# Nanobody mutations at the interface with a Trichostrongylus colubriformis C-type lectin domain-containing protein

Target sequence: MYEVYNKAMSWKQAKEFCKSKGSMLAMIKSDLQNSDIHDIATEVLGPNKRHLLWNGLQRTGSSWTWIDGSPATYTKWISDQPDNWRGDEDCVHMYVATNVEPPHRDRHWNDIACNRTDVYVVCQRYPG

Starting nanobody, numbered sequentially along the chain: EVQLVESGGGLVQAGGSLRLSCVASGIGASTFFMAWYRQPPGNERDWVATIIGGRTRYADSVKGRFTVSRDNAKNTLYLQMNSLEPEDTATYYCWDVLNDIWGQGTLVTVSS

The predicted pose of the binder on its target:
């Protein structure tokens, strides 16, 4: 179960925020999960405006790792991503941009600096 | 201040077995959300396994050979390693994911 909050913060703050709720920053391991999170985020944040939403993926060395330590196998990158545009883009967000042009970015992921504070948070329950 | 201490490493021949232990101590110590990593000589740390509550996940390279378990009474996480291969040679670390605390590591050397 996922819960999106209408609160923007850095990736580290998002991790701690979810921990304070007895939960964890969301991992997205399938198209179904990606769509579920996107739909909840659209409901909470509203359509017709672009929002950024953290997920629990972070660069560790030369690879991408979920907050539970496991490597990413499912991804939903925007075309030509990840590009590490500024050389320090070690964290990942989803575009939540229902009814916003261009439509091909919606639901897809991009790498950005972890200290950005204009990105919203989604938490998930611990599995099991 | 949570502390993790790994033990049980050593030299073993290929095909052999070892059991590693990770003892968690200190205020707030728990084995609820833990991971095992390994660092082969000269390489980055690689994920081995994660346990969250009663659920475990394993790296493909160790599935069927390694098993994670815990003893809640001893606040101890275990890694049972069977059918060891020379490629399993590494320093093995446990990681308390919620507190972001690492142990000191224990060396496993698998000879052919």
């Amino acid at each position: 179960m996922y819960e999106v909050y209408n609160k923007a913060m850095s990736w580290k703050q998002a991790k701690e925020f979810c921990k304070s709720k007895g939960s964890m920053l969301a991992m997205i391991k399938s198209d179904l999960q990606n769509s579920d999170i996107h739909d909840i985020a659209t409901e909470v944040l509203g359509p017709n405006k672009r929002h950024l939403l953290w997920n629990g993926l972070q660069r560790t060395g030369s690879s991408w790792t979920w907050i539970d330590g496991s490597p990413a196998t499912y991804t939903k990158w925007i075309s030509d991503q990840p590009d590490n545009w500024r050389g320090d883009e070690d964290c990942v967000h989803m575009y939540v941009a229902t009814n916003v042009e261009p439509p091909h970015r919606d639901r897809h992921w991009n790498d950005i600096a972890c200290n950005r504070t204009d990105v919203y948070v989604v938490c998930q329950r611990y599995p099991g | 201040e949570v502390q993790l201490v790994e033990s049980g490493g050593g030299l073993v021949q290929a095909g052999g077995s070892l059991r590693l232990s990770c003892v968690a101590s200190g205020i707030g110590a728990s084995t609820f959300f833990m991971a095992w990593y390994r660092q082969p000589p000269g390489n980055e740390r690689d994920w081995v396994a994660t346990i969250i509550g009663g659920r475990t996940r394993y790296a493909d390279s160790v599935k069927g050979r390694f098993t994670v378990s815990r003893d809640n009474a001893k606040n101890t996480l275990y890694l049972q390693m069977n059918s060891l291969e020379p490629e399993d040679t590494a320093t093995y670390y446990c990681w308390d994911v919620l507190n972001d605390i690492w142990g000191q590591g224990t060396l496993v050397t698998v000879s052919s």

All structures, and all gains, losses and neutral effects described here, were computed rather than measured.

## CDR1 and CDR2 near target D68 and Y126

With F33N in the binder's CDR1, the complex was predicted to be less stable than with the starting design, which remained the template. F33 had rested against target M24, D68 and Y126, whereas the variant could not be placed reliably. A small polar amide was probably a poor substitute for a ring on this partly hydrophobic surface.

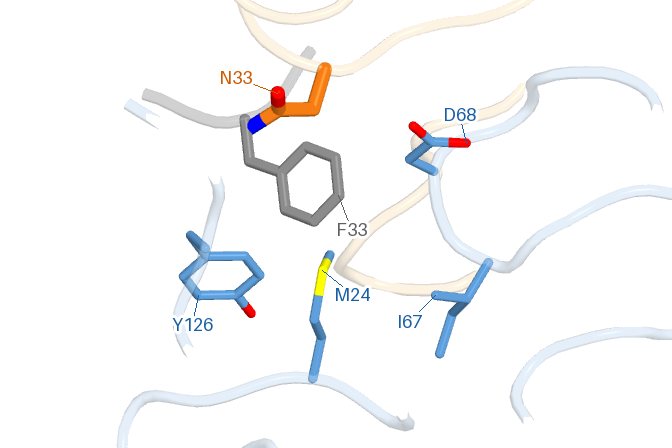
F33N with target M24, I67, D68 and Y126, showing the old side chain in gray, the new one in orange and the target residues in blue. Here and below, any dashes link polar atoms that lie close in one sampled model; a bond that most other predictions lack is treated as absent in the text.

Predicted affinity rose with the CDR2 mutation R57I. Arginine had formed a salt bridge with target D68 and a hydrogen bond to S70, but lay near the target's positively charged K29. Isoleucine only grazed D68 and S70, suggesting that relief from repulsion outweighed the lost polar bonds. This variant became the template.

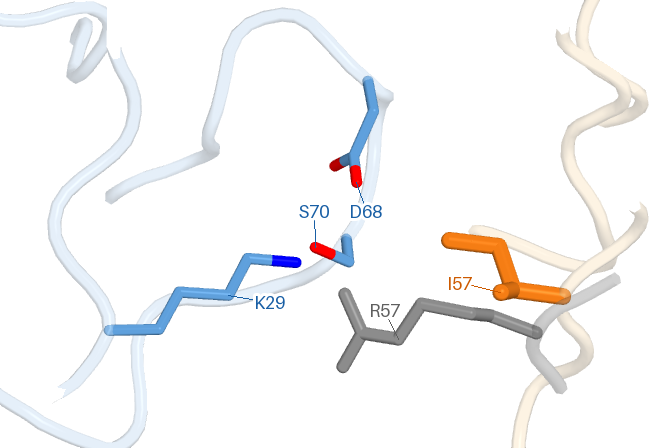
R57I with target K29, D68 and S70.

Relative to the template, a variant combining F33L with T50K and R55K in CDR2 was expected to bind far worse. It had no dependable pose. The mutations altered the F33 ring, a threonine hydrogen-bonded to the target D68 backbone, and an arginine lying against target P127 and G128. Their effects could not be separated.

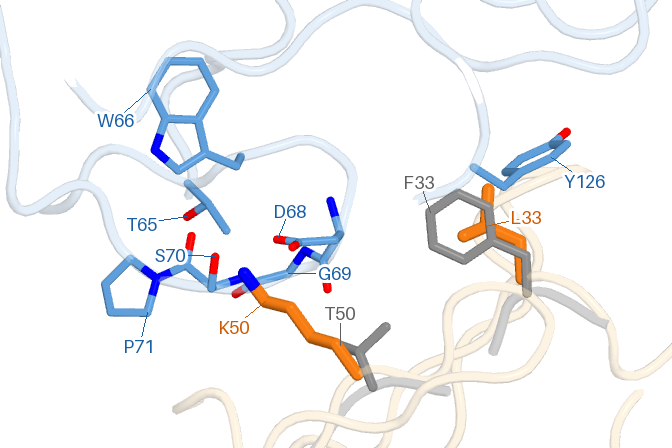
F33L and T50K, laid onto the template's pose, with target residues including D68, G69, S70 and Y126.

## The three CDRs across target K19, M24 and Y126

The computed effect of F32R, I57V and L98E, one in each CDR, was a large reduction in target engagement. Binder F32 had contacted target Y126, binder L98 had leaned on target K19, and binder I57 had made only light contact. Charging two hydrophobic positions may have been costly, but the variant's placement was too uncertain to show this.

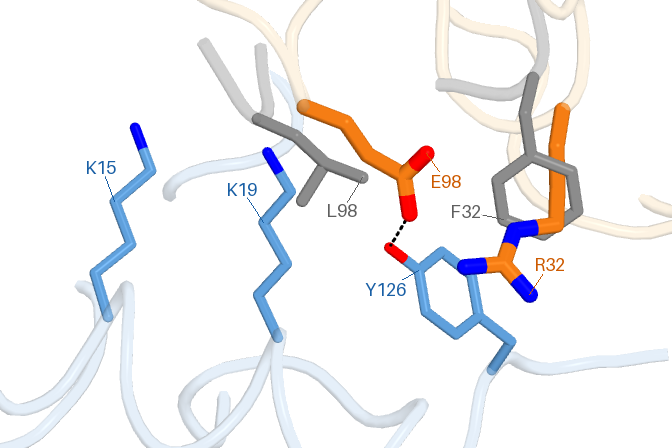
L98E and F32R with target K15, K19 and Y126.

When the binder acquired F33W together with W95D and L98P in CDR3, the modelled complex was far less stable. No clear binding mode emerged. Besides enlarging the ring at 33, the variant put a charge where tryptophan had brushed target I67, and a backbone-constraining proline where leucine had met target K19. Any of these could have contributed.

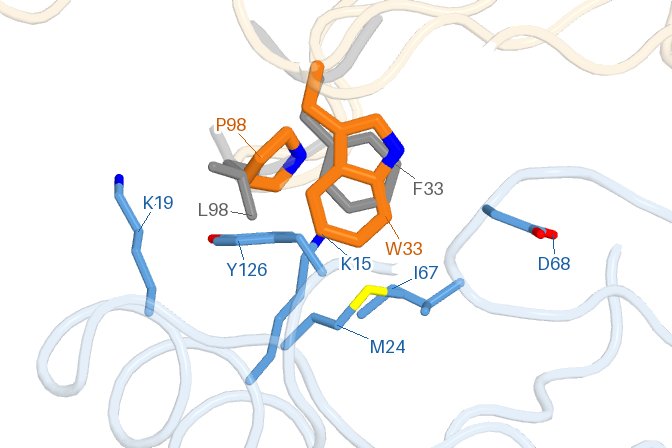
F33W and L98P, laid onto the template's pose, with target K15, K19, M24, I67, D68 and Y126.

Predicted affinity fell with F33M alone. Methionine kept the contacts with target M24 and Y126 but lost that with D68. Hydrophobicity therefore seemed insufficient, and the flat, rigid shape of phenylalanine probably mattered too.

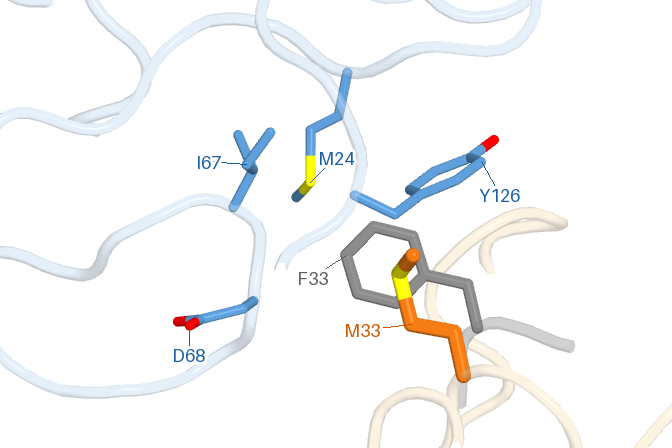
F33M with target M24, I67, D68 and Y126.

Compared with the template, the CDR1 variant F32Y was expected to bind worse. Phenylalanine had sat against target Y126, and adding a hydroxyl left no trustworthy pose. The polar group may have been hard to accommodate, although no contact established the cause.

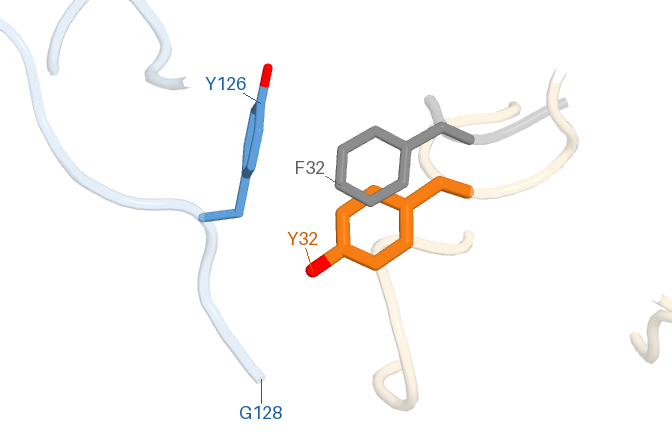
F32Y with target Y126 and G128.

## The CDR1 edge and CDR3 beside the target helix

T31L in CDR1 left computed target engagement about the same. Neither threonine nor leucine made a persistent contact, so the added hydrophobic surface apparently had no partner. The template still carried only R57I.

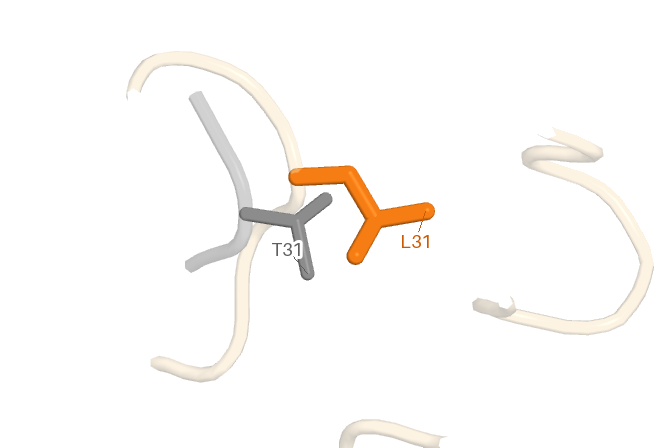
T31L, with no target residue near enough to be drawn.

With D100N in CDR3, the complex was predicted to be about as stable as before. Aspartate had only just reached K15 in a target helix, and asparagine made no lasting contact. The charge apparently contributed little on so short a side chain, and the mutation was not kept.

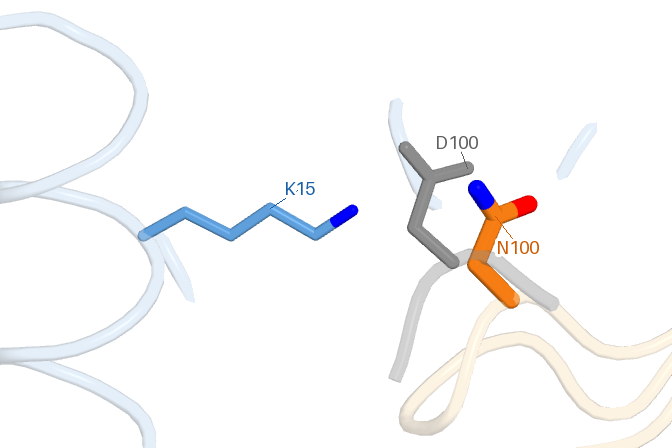
D100N with target K15.

Predicted affinity went up for D100E. Glutamate, longer by one methylene, formed a salt bridge with target K15, and binder F33 gained contact with target I67. The added reach probably made the charge useful, despite the nearby negative charge of target E16. D100E joined R57I in the template.

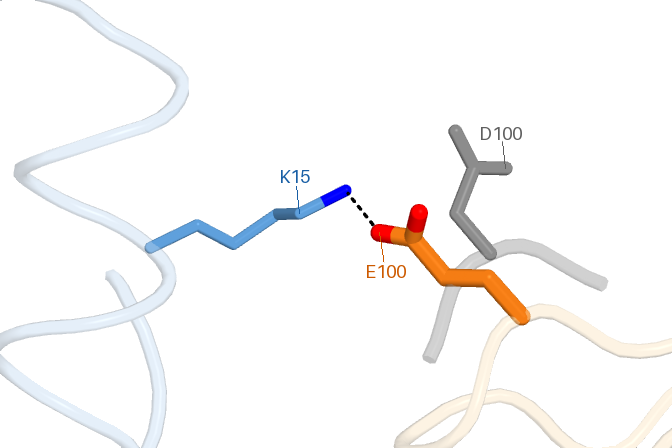
D100E with target K15.

Against this template, E100Q was expected to bind far worse. Glutamine merely skimmed target K15 and E16, and both the salt bridge and the contact of binder F33 with target I67 disappeared. Because glutamine is about as long as glutamate, the position appeared to need charge as well as reach.

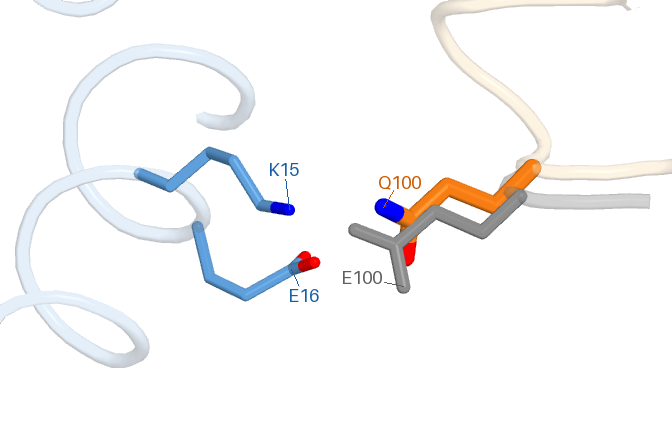
E100Q with target K15 and E16.

## The CDRs along the target loops and K19

Together, A29S in CDR1 and I52L and I57E in CDR2 greatly reduced computed engagement. The pose shifted, with binder position 29 still out of steady contact and position 52 exchanging target Y126 and P127 for M24. Binder E57 formed a salt bridge with target K29 but approached the like-charged D68.

Target D68 gained hydrogen bonds from binder Y37 and T50 and a contact from binder V97, although its original backbone bond to T50 was lost. Binder F33 also separated from target Y126. The new interactions apparently did not compensate, but no single mutation could be blamed.

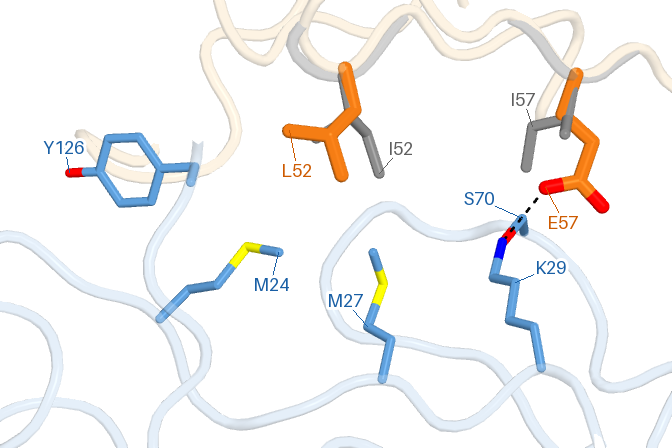
I52L and I57E, with the old binder laid onto the new pose, beside target M24, M27, K29, S70 and Y126.

Once the binder carried F33I, R55M and the CDR3 mutation N99Y, the modelled complex was far less stable. None of the new residues held a steady contact. Previously, binder F33 had met target M24, I67, D68 and Y126, while R55 had rested on target P127 and N99 had grazed target K19. Binder I57 also lost target D68, and a new contact between binder I52 and target M24 seemed little compensation.

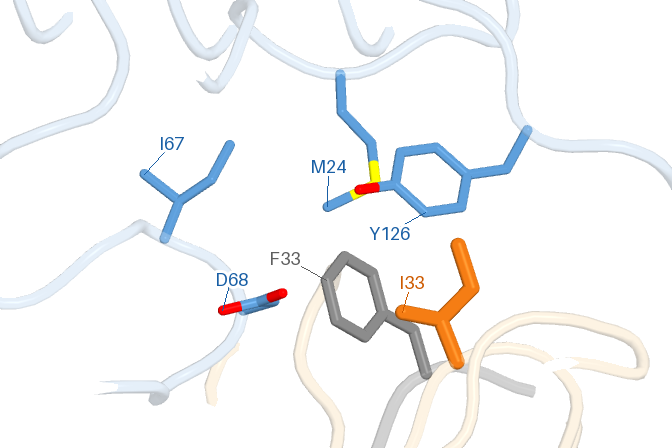
F33I with target M24, I67, D68 and Y126.

Predicted affinity decreased for L98M in CDR3. The backbone hydrogen bond to target K19 survived, but the packing against that residue did not. Branched leucine probably fitted the aliphatic part of the lysine better than flexible methionine did.

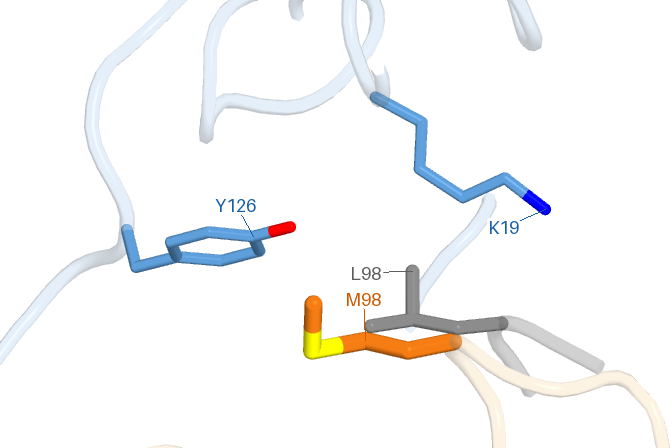
L98M with target K19 and Y126.

Relative to the template, a variant with I52L and G54A in CDR2 and V97L in CDR3 was expected to bind better. In a shifted pose, binder L52 kept target Y126 but left P127. Binder A54 formed a backbone-to-backbone hydrogen bond with target P127, where glycine had made no steady contact. Whereas valine had scarcely reached target I67, binder L97 lay against target M24, I67 and D68 and made a backbone hydrogen bond to target K19.

Binder F32 also gained target G128, F33 traded target I67 and D68 for G22 and S23, and binder R55 left target P127. The benefit may have come from this broader rearrangement, since no mutation was tested alone. All three entered the template.

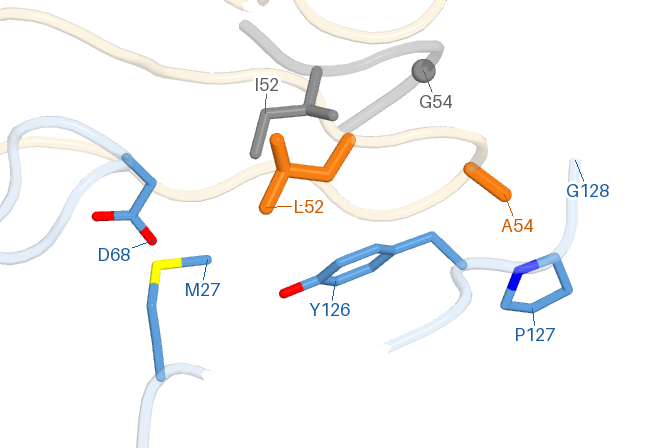
I52L and G54A with target M27, D68, Y126, P127 and G128.

The computed effect of F33Y was a large loss of engagement. Phenylalanine had nestled against target G22, S23, M24 and Y126, whereas the tyrosine variant had no reliable placement. The site may have lacked room or a bonding partner for the hydroxyl, and F33 was retained.

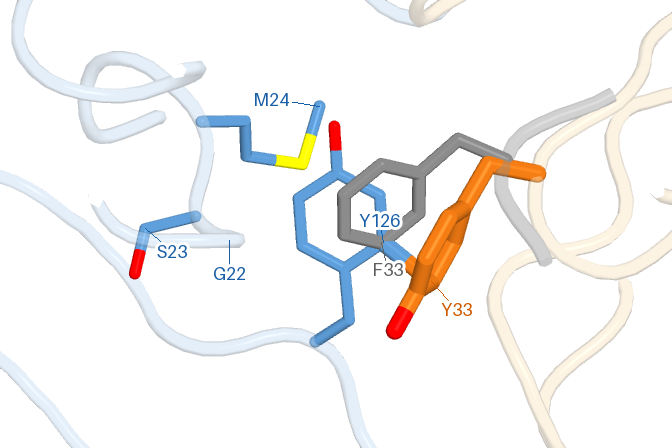
F33Y with target G22, S23, M24 and Y126.

## The whole interface

The best design carried I52L, G54A, R57I, V97L and D100E. It was predicted to bind far better than the starting nanobody, with a confidently modelled interface.

Final sequence: EVQLVESGGGLVQAGGSLRLSCVASGIGASTFFMAWYRQPPGNERDWVATILGARTIYADSVKGRFTVSRDNAKNTLYLQMNSLEPEDTATYYCWDLLNEIWGQGTLVTVSS

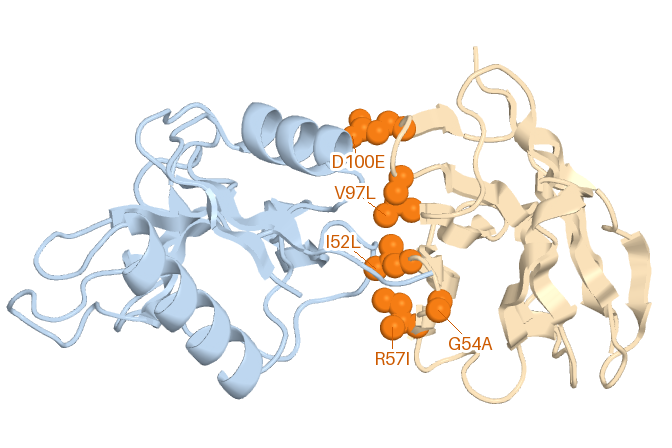
The final complex, with the target in pale blue, the binder in pale orange and side chains that differ from the start as orange spheres.

The predictions favored a hydrophobic binder surface over target M24 and Y126, with phenylalanine at 32 and especially at 33. Binder L52, A54 and L97 were favored as a set, supplying aliphatic packing and backbone hydrogen bonds. Binder W47 and T50 bonded to the target D68 backbone, although neither was varied alone. At binder position 57, neutral isoleucine was preferred, plausibly because either charge would meet a like charge in target K29 or D68. Along the helix, the predictions favored leucine at 98 against target K19, and glutamate at 100, which formed salt bridges with target K15 and K19 in the final model.

The changes they argued against were asparagine, methionine or tyrosine at binder position 33, tyrosine at 32, methionine at 98, and a shorter or uncharged side chain at 100. Charged residues at 32, 50, 95 or 98 and proline at 98 also warranted caution, though they were seen only in combinations.